A glutamine, set between an arginine and a tryptophan on a strand, marks the site considered here. It belongs to large ribosomal subunit protein bL21 from an unclassified Candidatus Omnitrophota bacterium, and the binder is a nanobody. All structures and effects on binding come from computer modelling, not from measurement.

The target, possibly one domain of the protein: MSGYAIVEAGGRQWRVEPGTQLRVNRLDAAVGSRHVIDRVLLAGDGTTVQVGQPYLPGAKVLCEVLEQTKGPKVITYKFRRRENYRKTVGHRQQLTKLLVKDIQI

The starting nanobody: DVQLVESGGGLVQPGGSLRLSCAASGDISSIYLNGWYRQAPGKQRELVATITSMDITFYADSVKGRFTISRDNAKNTVYLQMNSLRPEDTAVYYCNAKTRDERGRTGNYWGQGTLVTVSS

Predicted starting complex, target first:
């Protein structure tokens, strides 16, 4: 009954419906602002479905920017047996959390 | 260009299972969406299932829970596992591939179809 879509965002593909939260590479957008995903590969409502070629013309997924955040810390443990070398290197990817509000076909 | 060859259709009793295969050749790296469609006599072709290049799937409500689409990239083959078949699943099943290249050109390719008959 509720709408859903398959979209491309941030170099990835996502199955979304209203209420879905996405974590994409950082967007230059204020928390609370709107963000529109228009790269919609497929959308439907359970009884009908439309497939894009590659994107559905006019289809939009409306999002709210929830948070500018960082992903999990990725720790690289470096160990070189002959040099008695141990080092921990941390890295965190900058992310934007989006809340899907509506899917317009 | 992309060439698609379906196989696996046949006659089956209600409640039975079949697995359809769609072997792809040609410029397969440009495929962004594979799909299975079906067409019953006197009806329009309808979407059954799709799978994206990143393995995100979709199923029509009429087959959800009974059919599974999958892809074996080593064999360049897309499958449709059809379980709990019903007479209303009787149709010619078509494999589809949609392509896009780096210049924005798109393609839409179909196999010849394979007949599935579900009958007592």
């Amino acid at each position: 009954m509720s709408g859903y879509a398959i979209v491309e965002a941030g170099g990835r593909q996502w199955r979304v419906e209203p209420g879905t939260q996405l974590r994409v590479n950082r967007l230059d957008a204020a928390v609370g602002s709107r963000h529109v995903i228009d790269r919609v590969l497929l959308a439907g409502d359970g009884t009908t479905v439309q497939v894009g070629q590659p994107y559905l013309p006019g289809a939009k997924v409306l999002c709210e920017v929830l948070e500018q955040t960082k992903g999990p810390k990725v720790i690289t443990y470096k160990f070189r047996r002959r040099e008695n070398y141990r080092k921990t290197v941390g890295h965190r990817q900058q992310l934007t959390k989006l809340l899907v509000k509506d899917i317009q076909i | 260009d992309v060439q698609l060859v379906e196989s696996g259709g046949g006659l089956v009793q209600p409640g039975g299972s079949l697995r359809l295969s769609c072997a792809a050749s040609g410029d397969i790296s440009s495929i962004y969406l594979n799909g299975w469609y079906r067409q019953a006599p006197g009806k329009q072709r309808e979407l059954v299932a799709t799978i994206t290049s990143m393995d995100i799937t979709f199923y029509a409500d009429s087959v959800k829970g009974r059919f599974t689409i999958s892809r074996d990239n080593a064999k360049n083959t897309v499958y449709l596992q059809m379980n709990s078949l019903r007479p209303e699943d009787t149709a010619v099943y078509y494999c589809n591939a949609k392509t896009r290249d780096e210049r924005g050109r798109t393609g839409n390719y179909w196999g010849q179809g394979t007949l599935v008959t579900v009958s007592s």

Numbering runs sequentially along each chain rather than following an antibody scheme. At the start, the binder's CDR2 lies against target strands bearing that glutamine, Q13, along with Y4, I6, L42 and V49. CDR1 meets the target's L41 and P54, while CDR3 reaches its E8, V51 and Y55. Each trial makes its swaps on the running best, initially this design.

Would the T57H and T106R variant bind better or worse than the running best? Worse, the model predicts. Both threonines only graze the target. In CDR2, H57 makes a backbone hydrogen bond to the target's R15, and in CDR3, R106 bonds to the backbone of Q53 and rests against Q53 and P54. These added contacts do not explain the decline.

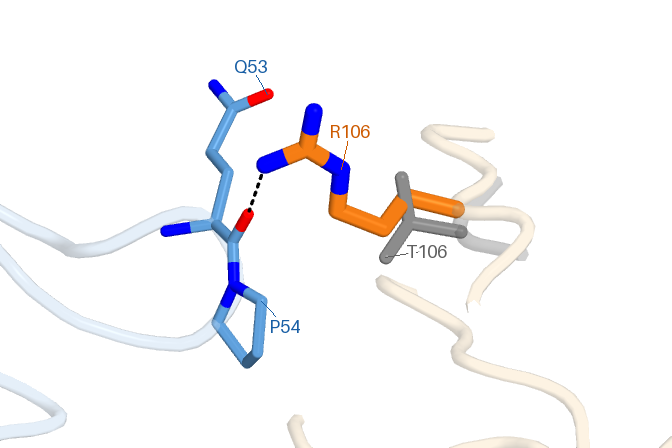
T106R beside target Q53 and P54, with the old side chain gray, the new one orange and target residues blue. These views use one predicted model apiece and draw its polar contacts as dashes; some don't hold up in repeat predictions, and the text doesn't count them.

Might S53I with F58W, both in CDR2, make this a weaker binder? Yes, far weaker in prediction. Originally S53 brushes the target's Q13, and F58 sits against Y4, L42 and V49. The variant finds no reliable binding position. Added bulk may be the trouble, but neither swap can be singled out.

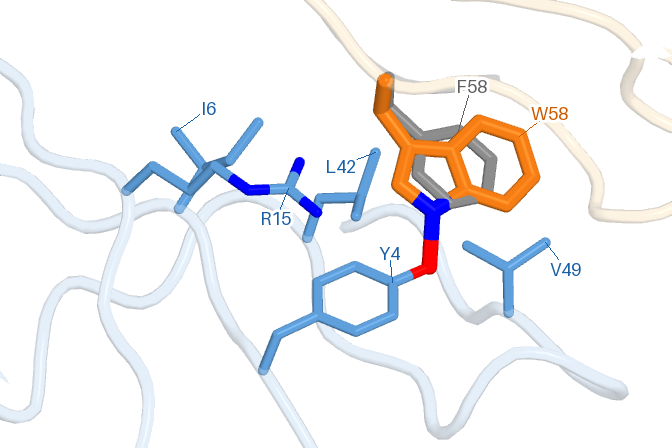
F58W with target Y4, I6, R15, L42 and V49.

How would you describe the impact of M54H and F58M on binding? Negative, most likely. In CDR2, histidine gains a hydrogen bond to the target's Q13 but gives up methionine's contact with R12. M58 keeps Y4 and L42 while trading V49 for I6. The lost packing may outweigh the new bond.

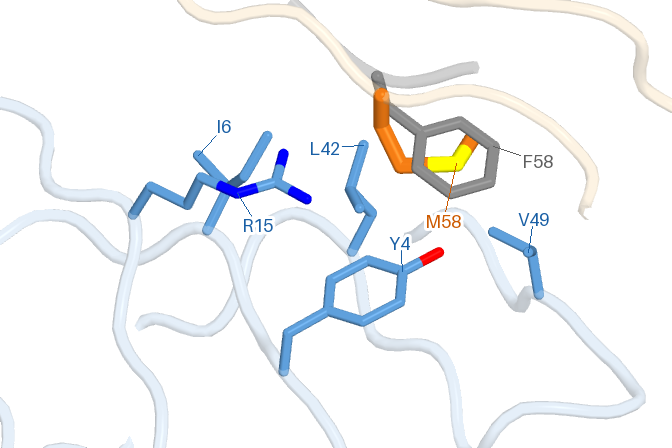
F58M among target Y4, I6, R15, L42 and V49.

Do I56F and T57W give better affinity than the running best has? No, the predicted affinity is much poorer. I56 had nestled against the target's I6 and Q13, with T57 at the fringe of I6 and R15. With adjacent aromatic rings in CDR2, the model cannot place the binder with confidence, so no new contacts can be read.

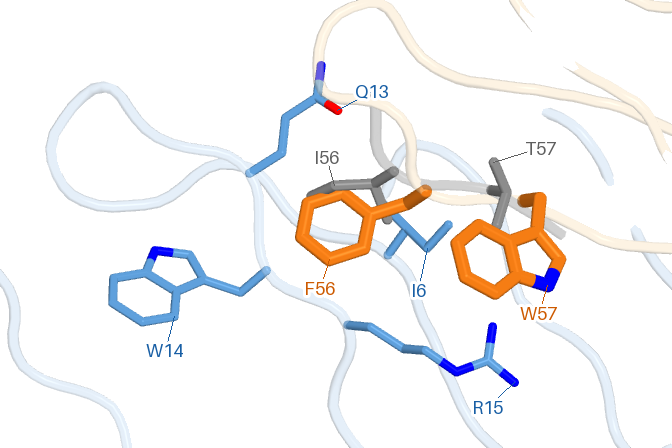
I56F and T57W near target I6, Q13, W14 and R15.

Is T50V with I56F affinity-enhancing, affinity-reducing or neutral? Affinity-reducing, as modelled. In CDR2, V50 scarcely reaches the target's L42, much like the threonine before it. F56 keeps I6 and Q13 and adds R15. The binder's L33, S53 and F58 also gain contacts, but its Y32 loses a hydrogen bond to the target's G52 backbone. This mixed picture offers no clear cause.

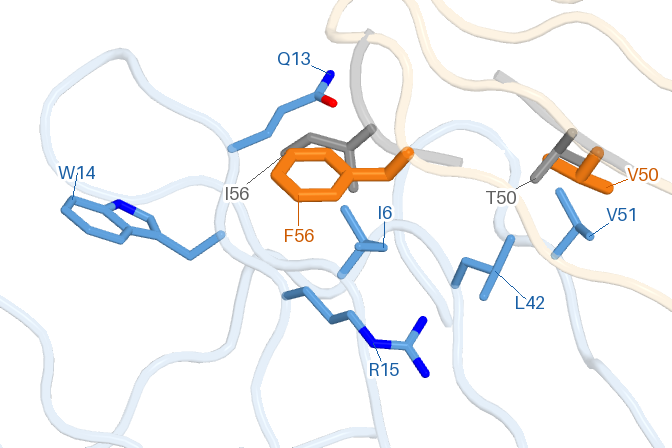
I56F and T50V with target I6, Q13, W14, R15, L42 and V51.

Would T50I with F58L bind better or worse? Better, by prediction, and both swaps join the running best. Isoleucine, longer and less polar than threonine, now packs against the target's L42. L58 lets go of L42 but holds Y4 and V49, and the binder's S53 gains a hydrogen bond to Q13. The pair seems to share out this hydrophobic patch more effectively.

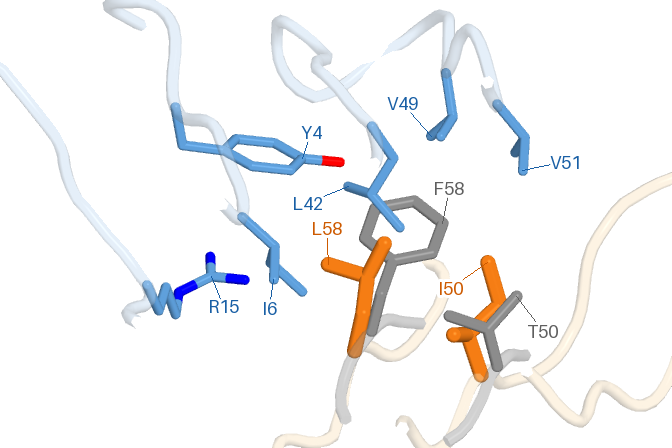
F58L and T50I facing target Y4, I6, R15, L42, V49 and V51.

Does I56S leave the binder weaker? Yes, it is expected to be far weaker. In the running best, I56 spans the target's I6, Q13, W14 and R15. With serine there, no dependable complex emerges. This lone swap suggests that the position needs a sizeable nonpolar side chain to cover the strand surface.

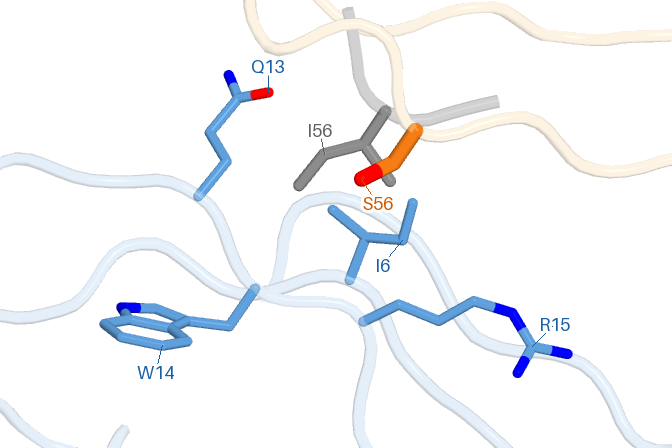
I56S against target I6, Q13, W14 and R15.

What impact does R100G have on binding? Strongly negative, most likely. This CDR3 arginine forms a salt bridge with the target's E8, hydrogen bonds to Y55 and touches P54, despite the like charge of R39 nearby. Glycine keeps no lasting contact, and the binder's Y32 slips off L41. Arginine's reach and charge appear to anchor this side of the site.

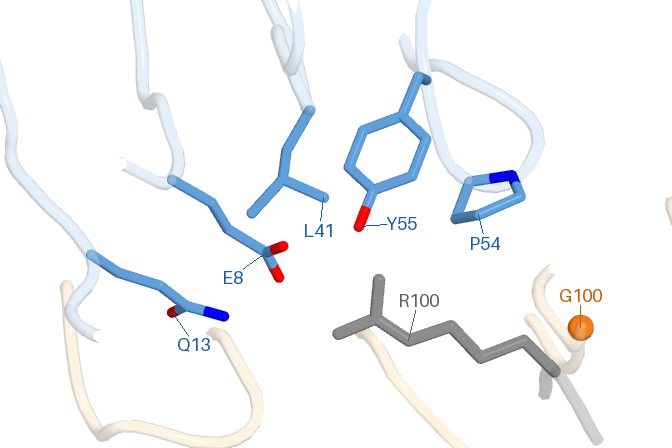
R100G with target E8, Q13, L41, P54 and Y55.

Do I56F and L58V improve on the affinity of the running best? Yes, the computed affinity is better, and both are carried forward. F56 covers the target's I6, Q13, W14 and R15 as isoleucine did, but with a broad ring. V58 keeps Y4 and V49 and adds L42, though the binder's Y32 loses its bond to G52. Phenylalanine fared poorly in earlier pairings, so its value may depend on its neighbours.

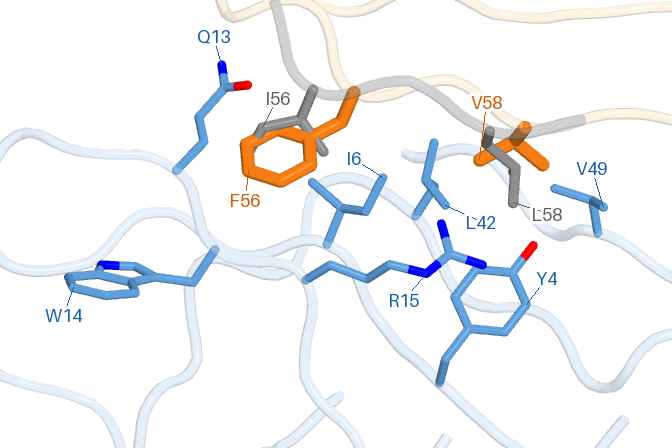
I56F and L58V along target Y4, I6, Q13, W14, R15, L42 and V49.

Should M54L with R100L be classed as enhancing, reducing or neutral? Sharply affinity-reducing, in the model. L54 preserves methionine's contacts with the target's R12 and Q13. L100 rests on P54 but cannot make the salt bridge to E8 or the hydrogen bond to Y55, and the binder's F56 leaves I6. As with glycine, losing arginine's polar links is the likelier cause.

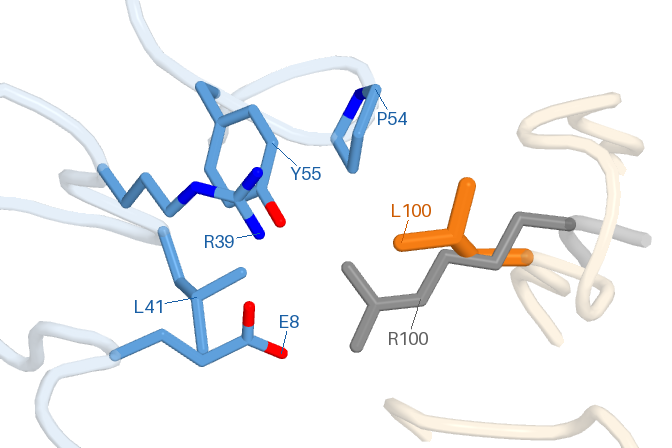
R100L beside target E8, R39, L41, P54 and Y55.

Would T52Q with T106L bind better or worse than the running best? Far worse, the model predicts. In CDR2, the longer Q52 still touches the target's I6 but lacks threonine's hydrogen bond to Q13. L106 extends its contact from P54 to Y55. The whole binder shifts, pulling its Y32 from P54, L47 from V49 and S53 from Q13. Either larger side chain could be displacing it.

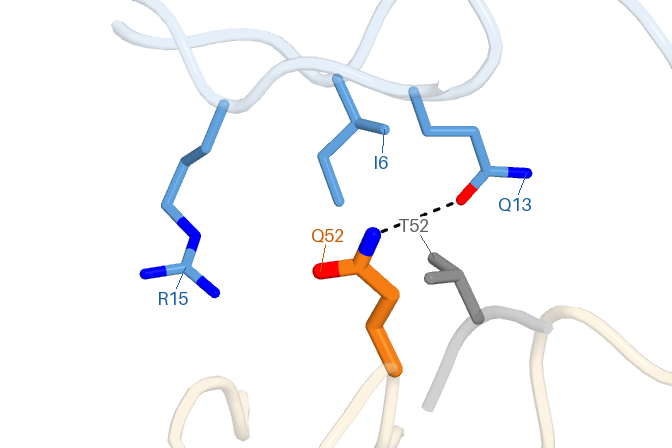
T52Q near target I6, Q13 and R15.

Might F56D with T106R weaken binding? Yes, greatly, according to the prediction. Aspartate keeps only the target's R15, abandoning I6, Q13 and W14, while R106 again engages Q53 and P54. New backbone hydrogen bonds appear elsewhere, but the binder's T52 loses its bond to Q13 and M54 leaves R12. Like serine, aspartate probably covers too little, even with an opposite charge beside it.

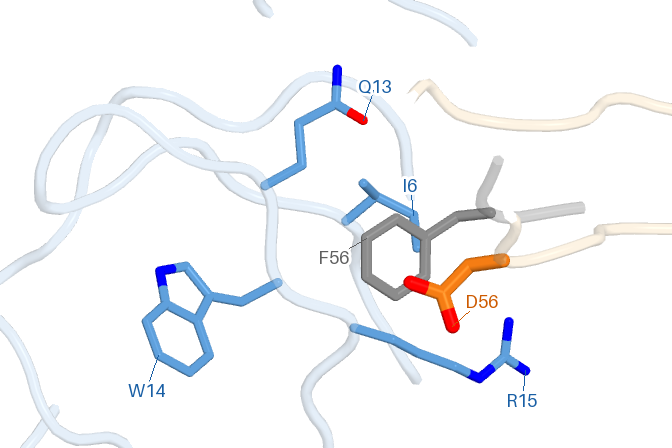
F56D with target I6, Q13, W14 and R15.

How much does Y32W affect binding? Negligibly, most likely, so the running best stays. This CDR1 tyrosine leans on the target's L41 and P54. Tryptophan does the same and adds G52, while the binder's T52 loses touch with I6. The spot seems to accept a larger ring without rewarding it.

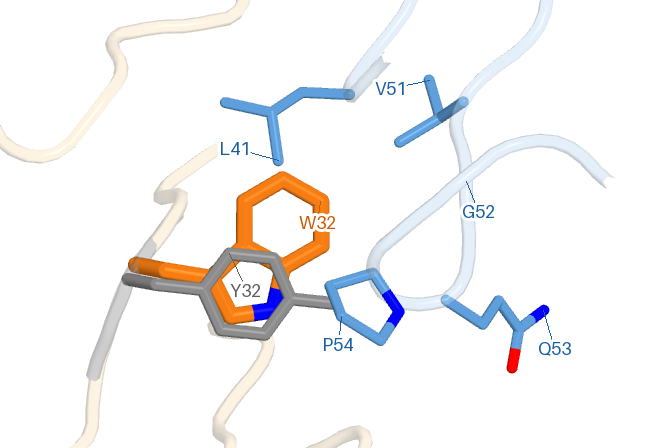
Y32W beside target L41, V51, G52, Q53 and P54.

Does V58A give better affinity? No, the predicted affinity is about equal, and valine stays. Alanine retains the target's V49 but no longer reaches Y4 or L42. The binder's D61 picks up T47, and its K98 leaves V51. Filling this patch completely appears to be optional.

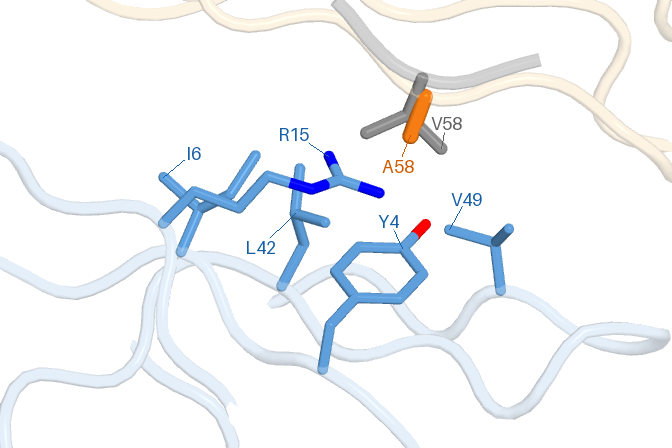
V58A facing target Y4, I6, R15, L42 and V49.

Is S53N enhancing, reducing or neutral for affinity? Affinity-enhancing, as computed, and it enters the running best. Serine and asparagine both hydrogen bond to the target's Q13, and the binder's T52 stops touching I6. The contacts alone do not explain the gain, though the longer amide may meet the glutamine at a better angle.

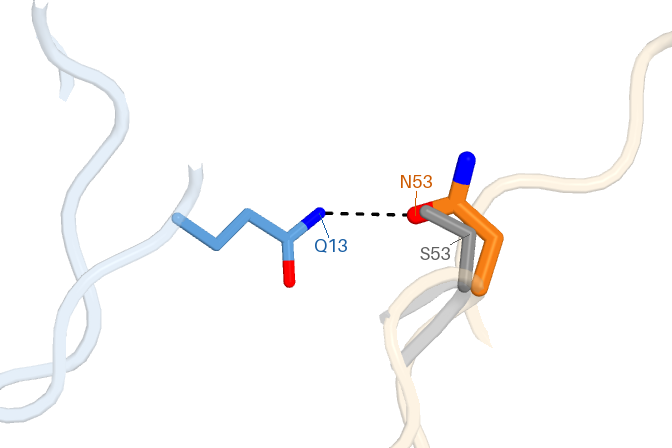
S53N next to target Q13.

Would M54S with K98Y bind better or worse? Far worse, by prediction. S54 hydrogen bonds to the target's Q13 but gives up methionine's packing against R12 and Q13, and the binder's N53 loses its own bond there. In CDR3, Y98 keeps lysine's contact with V51 and adds Q53. Either swap could be responsible, but trading packing for polarity at position 54 echoes the histidine trial.

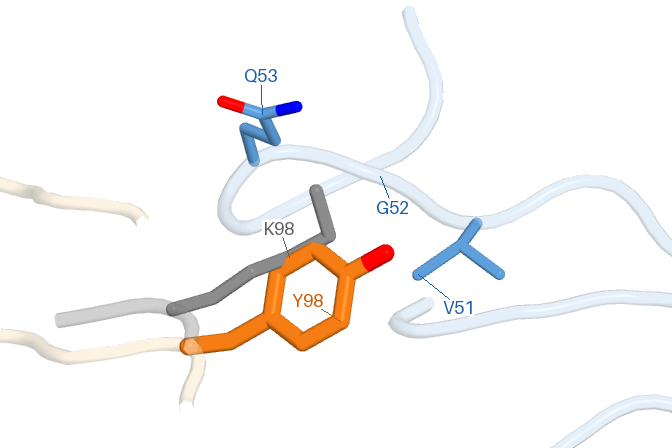
K98Y with target V51, G52 and Q53.

Could Y32F with L33Y make the binder weaker? Yes, much weaker in the model. In CDR1, F32 keeps the target's P54 but moves from L41 to Q53. L33 had only skimmed L42 and V51, whereas Y33 presses against them and L41 and bonds to the backbones of L41 and P54. The richer contacts leave the result unexplained, though crowding is possible.

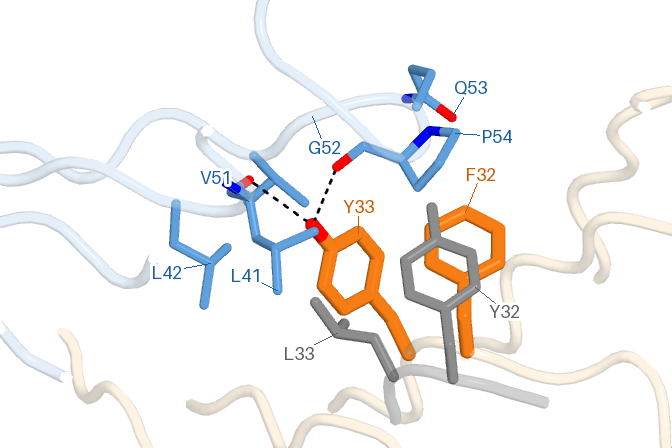
L33Y and Y32F among target L41, L42, V51, G52, Q53 and P54.

What is the impact of V58L on binding? Negative, most likely, so valine remains. Leucine holds the target's Y4 and V49 but misses L42. Alanine missed L42 too without a penalty, so leucine's size or shape is the more plausible problem. This suggests that valine contributed to the earlier gain alongside F56.

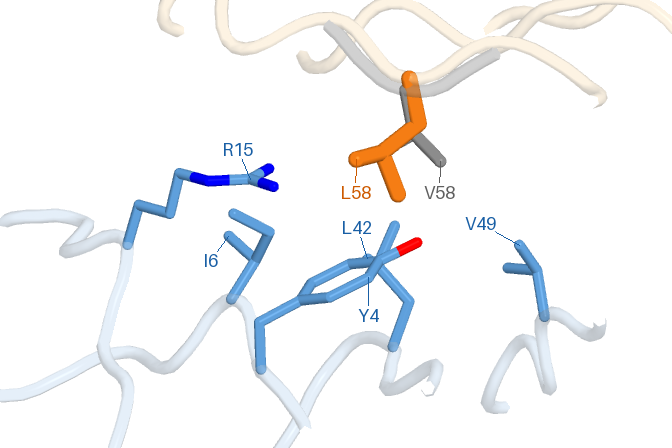
V58L against target Y4, I6, R15, L42 and V49.

The best design overall carries T50I, S53N, I56F and F58V, all in CDR2. It is predicted to bind far better than the start, with a confidently modelled interface.

Its sequence: DVQLVESGGGLVQPGGSLRLSCAASGDISSIYLNGWYRQAPGKQRELVAIITNMDFTVYADSVKGRFTISRDNAKNTVYLQMNSLRPEDTAVYYCNAKTRDERGRTGNYWGQGTLVTVSS

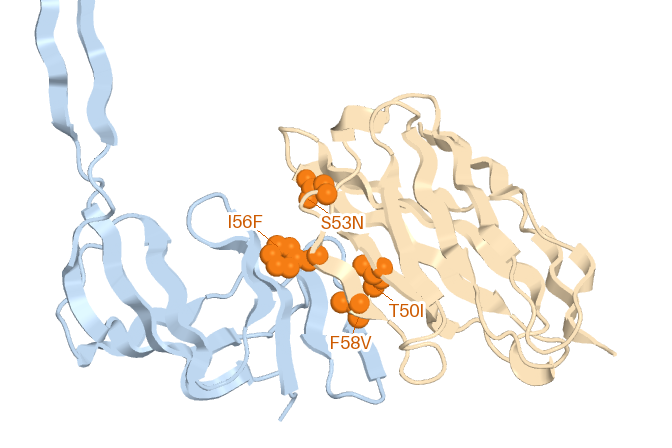
The whole final complex, with the target pale blue, the binder pale orange and side chains that differ from the start as orange spheres.

The predictions favor a binder that covers this target's strands with nonpolar side chains and makes well-placed polar links. Binder position 56 wants a substantial hydrophobic residue over the target's I6, Q13, W14 and R15. Position 58 prefers a small one, valine or alanine, by V49, with I50 against L42. The target's Q13 is well served by hydrogen bonds from T52 and N53, with M54 packed alongside. In CDR3, R100 should stay paired with the target's E8 and Y55, and in CDR1, tyrosine or tryptophan suits position 32.

The same predictions argue against small polar or acidic residues at position 56, against removing the arginine at 100, and against leucine at 58 once F56 is present. Bulkier residues at 33, 52, 57, 98 and 106 fared poorly too, though only in paired swaps. Extra contacts alone are no promise of better modelled binding.